Substitutions in a nanobody directed at bacterial CutA

The nanobody covered a surface of the bacterial divalent-cation tolerance protein CutA where two helices meet neighboring loops and strands. Acidic side chains lie there alongside small hydrophobic patches. All structures here were computed, and every change in binding reflects how a model rated the predicted interface, with nothing measured.

Target sequence: MLVVSCTVPSVEVAQAISRVVVMEGLCACVNQIPNVVSYYVYEGEFCEDEELLLLMKTSEQNYQALEARLKELHPYDVPEIIASPITEGSPEYLSWMKSTLK

Starting nanobody: EVQLVESGGGLVQAGGSLRLSCAASGSIAGAEVVGWYRQAPGKQRVVVASIGSDGSTYYSNSVKGRFTISRDNAKNTVYLQMNSLKPEDTAVYYCWLLFATTGSYWGQGTQVTVSS

Structure prediction before any mutation:
Amino acid sequence: MLVVSCTVPSVEVAQAISRVVVMEGLCACVNQIPNVVSYYVYEGEFCEDEELLLLMKTSEQNYQALEARLKELHPYDVPEIIASPITEGSPEYLSWMKSTLK
Amino acid sequence: EVQLVESGGGLVQAGGSLRLSCAASGSIAGAEVVGWYRQAPGKQRVVVASIGSDGSTYYSNSVKGRFTISRDNAKNTVYLQMNSLKPEDTAVYYCWLLFATTGSYWGQGTQVTVSS
Repeated sequence: MLVVSCTVPSVEVAQAISRVVVMEGLCACVNQIPNVVSYYVYEGEFCEDEELLLLMKTSEQNYQALEARLKELHPYDVPEIIASPITEGSPEYLSWMKSTLK
Repeated sequence: EVQLVESGGGLVQAGGSLRLSCAASGSIAGAEVVGWYRQAPGKQRVVVASIGSDGSTYYSNSVKGRFTISRDNAKNTVYLQMNSLKPEDTAVYYCWLLFATTGSYWGQGTQVTVSS
């Protein structure tokens, strides 16, 4: 099982992506964390962006389909999409995730 | 498939106004999100304003109070009213639509140049 992190530029995009990926069974759950500030350098320019962070709970089997779907829905050319393994979790919650994912 | 064509860009003096239009080749009524993005020279494309299907709006801090996004579903057109323009608003402006079923669509962009 994975937690996939993805930043999005606005609440409307966050809501649209979250709805699609949950309804299509690509994610069991999505958490939206508002008021994220992202700091980075892009092509020699220091950037500071206000964004939202999506934490998406999914499986290793669904990751490639989820990434492809996020790229279709995300407004940016290179969206932040990174995955971390769930090494420990409550058995009931992990079982629920498996039953919800396609 | 939806094609998007932006218009209304051009050269304007600082403090001036422009109205951008984005004409869609099909219905925009089903779009979950309608947005305007811009790309300044040497920078990445970033959000300017968006409007959701429920009519809620978002504006970047750099444009709040100066820019207004609107959508006219009957005309399949999205607008960006830009007032009190500054040289830092100089960019190519892109219209963007998101449909849950078919994904997202970009226009080809319109240049806005604000001279000081």

Numbering runs sequentially along each chain, without an antibody numbering scheme. At the start, the binder's CDR1 and CDR2 lay against target S10, E12 and V13, while CDR3 reached target R69, E72, L73 and P75. The framework extended the interface to target P9, Y40, Y42, E50 and Y76. Each trial was compared with the parent sequence, meaning the best design up to that point.

Trial 1. Y58->N/G103->W changed a CDR2 tyrosine that rested on target S10 and a CDR3 glycine that grazed target E72 and L73. The pair was predicted to impair binding and was dropped. No reliable pose emerged, so new contacts could not be read, and neither substitution could be blamed alone.

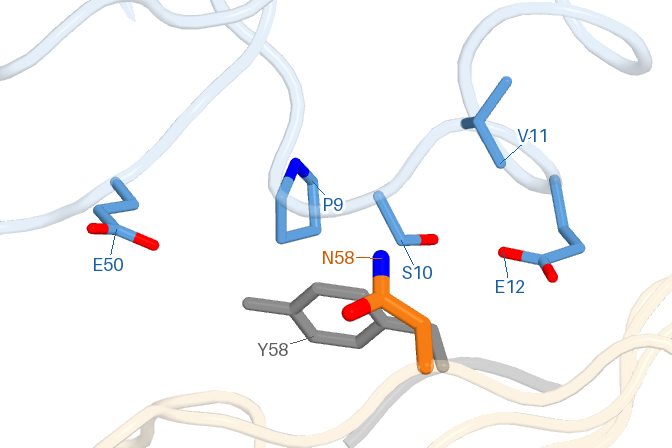
Y58->N near target P9, S10, V11, E12 and E50, with the old side chain gray, the new one orange and target residues blue. The close-ups each come from a single predicted structure, whose polar contacts are dashed; some don't hold up in repeat predictions, and the text doesn't count them.

Trial 2. G103->L altered only the glycine beside target E72 and L73. Predicted affinity fell sharply, and the model could not place the binder with confidence. There may be little room for a side chain here, or CDR3 may need a backbone shape that glycine adopts most easily.

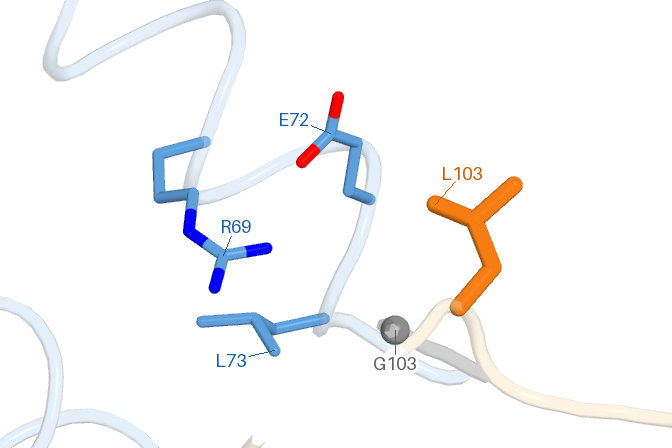
G103->L with target R69, E72 and L73.

Trial 3. W96->Y replaced the CDR3 tryptophan that packed against target V13 and P75. This was computed to be unfavorable, and the pose became uncertain. Tyrosine's smaller ring probably spans these nonpolar residues less well than the broad indole.

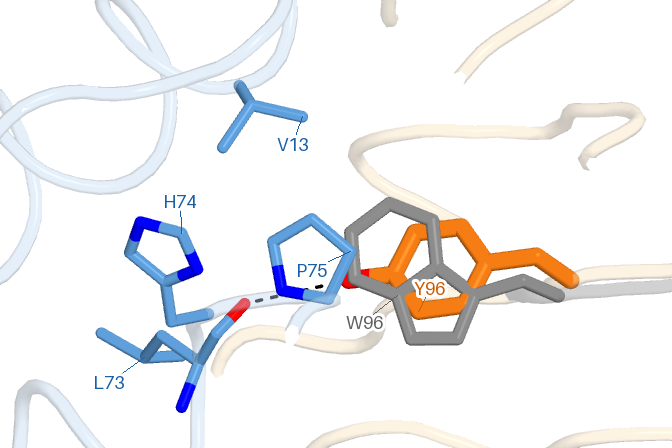
W96->Y with target V13, L73, H74 and P75.

Trial 4. A100->W enlarged a CDR3 residue whose backbone was hydrogen-bonded to target R69. Predicted binding was reduced, with no dependable pose. A backbone bond requires the loop to sit close, and so large a side chain may have displaced it.

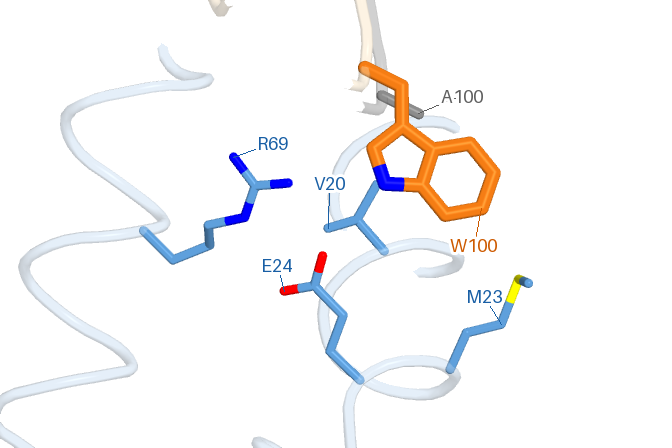
A100->W with target V20, M23, E24 and R69.

Trial 5. T57->D/F99->L changed two peripheral residues: T57 in CDR2 brushed target E12, and F99 in CDR3 brushed target L73. Predicted binding was essentially unchanged, so the parent sequence stayed. D57 remained marginal to E12 and L99 made no consistent contact, suggesting that neither side chain contributed much.

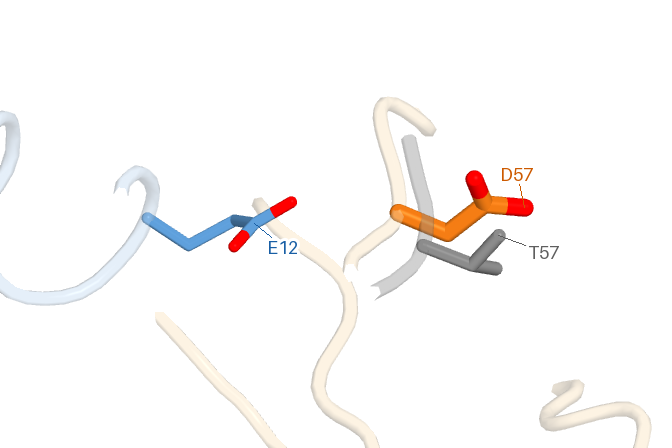
T57->D with target E12.

Trial 6. S56->H/L98->Y replaced a CDR2 serine at the fringe of target E12 and a CDR3 leucine packed against target L73. Together they were expected to reduce affinity greatly, and no trustworthy pose was found. Both added bulk, so crowding was plausible at either site.

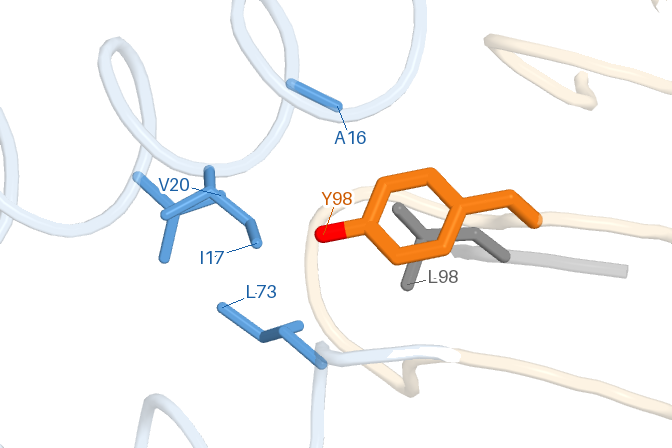
L98->Y with target A16, I17, V20 and L73.

Trial 7. F99->I exchanged the ring that skimmed target L73 for a branched aliphatic side chain. Predicted affinity hardly moved, and the substitution was not kept. Like leucine, isoleucine had no persistent target partner, which fits a position largely outside the interface.

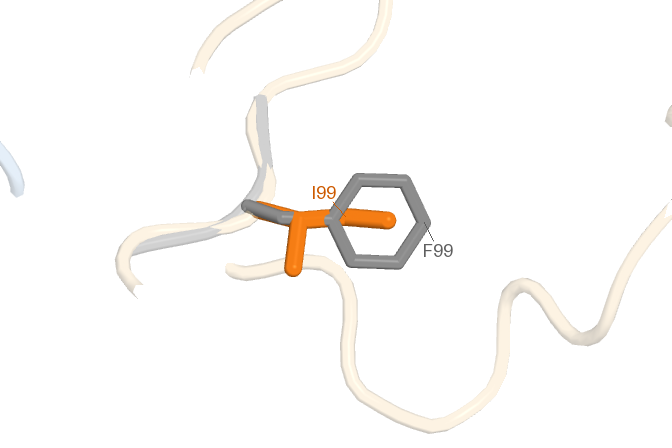
F99->I, with no target residue near enough to be drawn.

Trial 8. L98->I swapped the leucine on target L73 for its isomer. The change was predicted to impair binding and left the pose unresolved. Isoleucine is similar in size and hydrophobicity but branches closer to the backbone, so shape probably matters here.

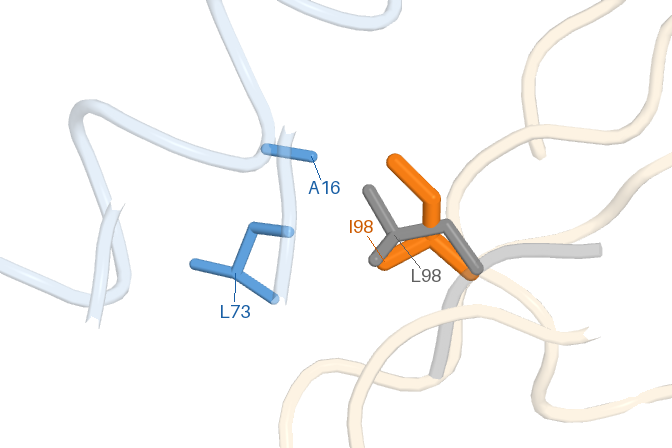
L98->I with target A16 and L73.

Trial 9. L98->W put the largest aromatic side chain in place of the same leucine against target L73. It was computed to be strongly unfavorable. Again there was no reliable pose to inspect, but the indole may have exceeded the space available.

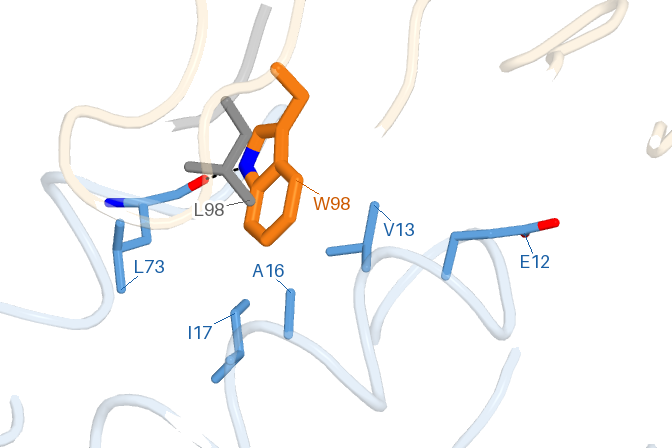
L98->W with target E12, V13, A16, I17 and L73.

Trial 10. S50->N lengthened a CDR2 residue that hydrogen-bonded to target E12. Predicted binding was improved, and this variant became the parent sequence. N50 bonded to target S10 instead, while binder S56 took up a hydrogen bond to E12 and framework R45 gained a salt bridge to target D77. The longer amide, which can both donate and accept hydrogen bonds, may have seated the binder so that these other contacts could form.

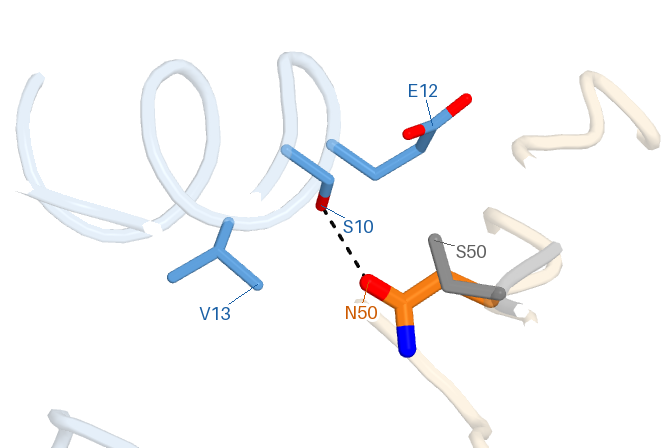
S50->N with target S10, E12 and V13.

Trial 11. L98->F introduced a phenyl ring where leucine packed on target L73. Predicted affinity fell, and the parent sequence was retained. F98 reached target A16, I17 and V20 as well as L73, and binder Y37 gained packing on target P9. However, binder V33 lost its packing on target V13, and binder S56 lost its bond to E12. The ring seemingly made room for itself by shifting the binder, so more local contact came at a cost elsewhere.

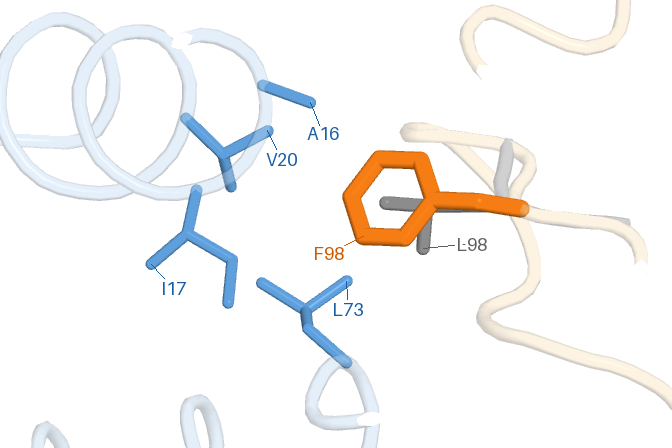
L98->F with target A16, I17, V20 and L73.

Trial 12. T57->R/A100->P changed the threonine at the edge of target E12 and the alanine whose backbone bonded to target R69. The pair was expected to enhance affinity and was carried forward. R57 still only grazed E12, and P100 kept the backbone bond, so the contacts did not explain the gain. Proline may have stiffened CDR3, or arginine may have complemented the acidic surface, but neither was tested alone.

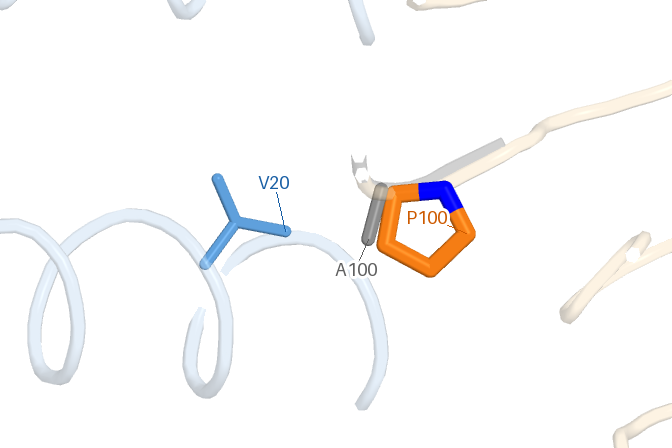
A100->P with target V20.

Trial 13. N50->S restored the original serine in place of the asparagine bonded to target S10. Predicted binding was greatly reduced, so N50 stayed. Serine hydrogen-bonded to both target S10 and E12, and binder Y58 gained a backbone bond to E12. Yet the framework lost the salt bridge from R45 to target D77 and a backbone bond from V47 to target Y76. That salt bridge had arrived and departed with N50, supporting the idea that this residue helps position the framework.

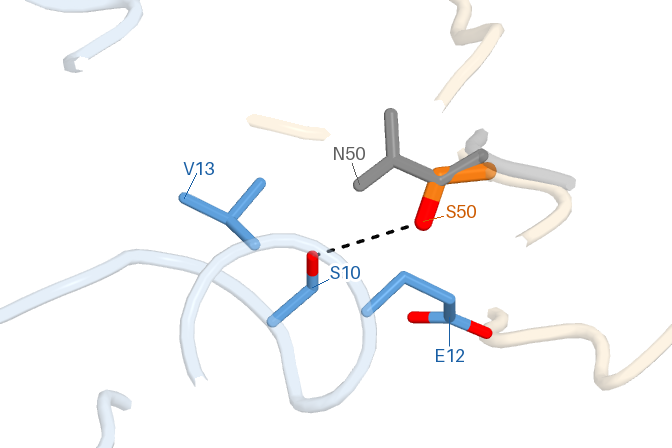
N50->S with target S10, E12 and V13.

Trial 14. Y58->S removed the CDR2 ring resting on target S10. Predicted affinity rose, giving a new parent sequence. S58 hydrogen-bonded to target E12, binder N50 now packed on S10 and E12, and binder S56 packed on E12. A small hydroxyl side chain probably let CDR2 close around the glutamate. Asparagine at this position had been tried only alongside G103->W, so its own effect remained unknown.

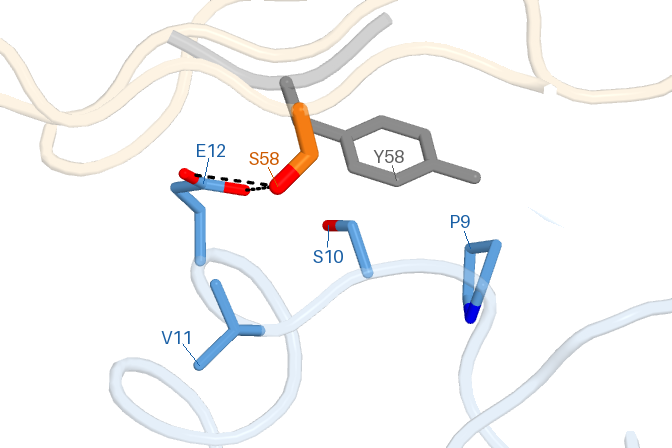
Y58->S with target P9, S10, V11 and E12.

Trial 15. T101->S removed a methyl group from a CDR3 residue in light contact with target R69. Predicted binding stayed about the same, and threonine was kept. Serine was just as peripheral, so the methyl group appeared to matter little.

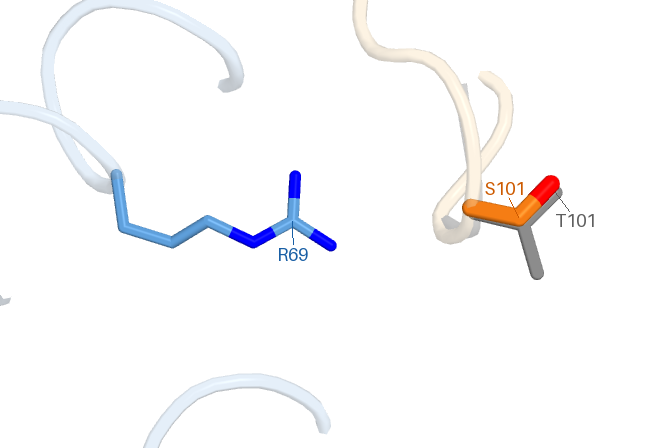
T101->S with target R69.

Trial 16. E32->F/R57->K changed a CDR1 glutamate that packed on target A16 and formed a salt bridge with target R19, along with the arginine whose backbone by now bonded to target E12. The combination was computed to be unfavorable and was discarded. F32 packed on target A16 and V20 but gave up the salt bridge, K57 only brushed E12, and binder S56 no longer packed on it. The added hydrophobic contact apparently did not repay these losses, although the two substitutions could not be separated.

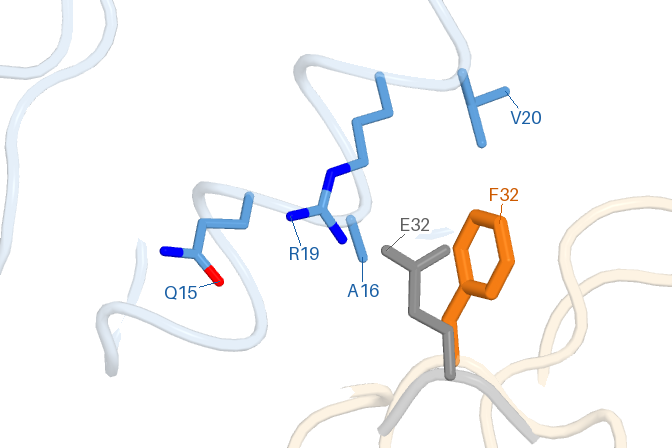
E32->F with target Q15, A16, R19 and V20.

The best design overall came from trial 14 and carried S50->N/T57->R/Y58->S/A100->P. Its interface was modelled with confidence, and its predicted binding was far better than that of the starting nanobody.

Final nanobody: EVQLVESGGGLVQAGGSLRLSCAASGSIAGAEVVGWYRQAPGKQRVVVANIGSDGSRSYSNSVKGRFTISRDNAKNTVYLQMNSLKPEDTAVYYCWLLFPTTGSYWGQGTQVTVSS

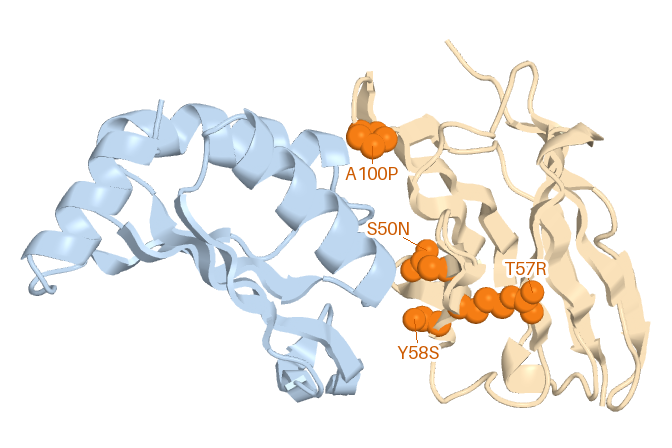
The whole final complex, with the target pale blue, the binder pale orange and side chains that differ from the start as orange spheres.

The predictions favor compact polar side chains around target S10 and E12: asparagine at binder position 50 and serines at 56 and 58, supported by the backbone of R57. On the hydrophobic patch formed by target V13, L73 and P75, they favor tryptophan at binder position 96 and leucine at 98, flanked by V33, Y37 and W106. Binder P100 and S104 hold CDR3 to target R69 and E72 through hydrogen bonds involving backbone atoms, with proline at 100 and arginine at 57 supported only as a pair.

The modelled interface also pairs binder E32, K43 and R45 with the opposite charges of target R19, E45 and D77. Framework Q44, V47 and N61 add hydrogen bonds to target Y40, Y76 and E50, though no framework position was varied.

The predictions argue against large side chains at binder positions 100 and 103, tyrosine at 96, serine at 50, and isoleucine or aromatic rings at 98. Positions 99 and 101 tolerated conservative changes without benefit. Above all, they favor side chains that preserve the fit of the whole interface over those that add local contacts while loosening others.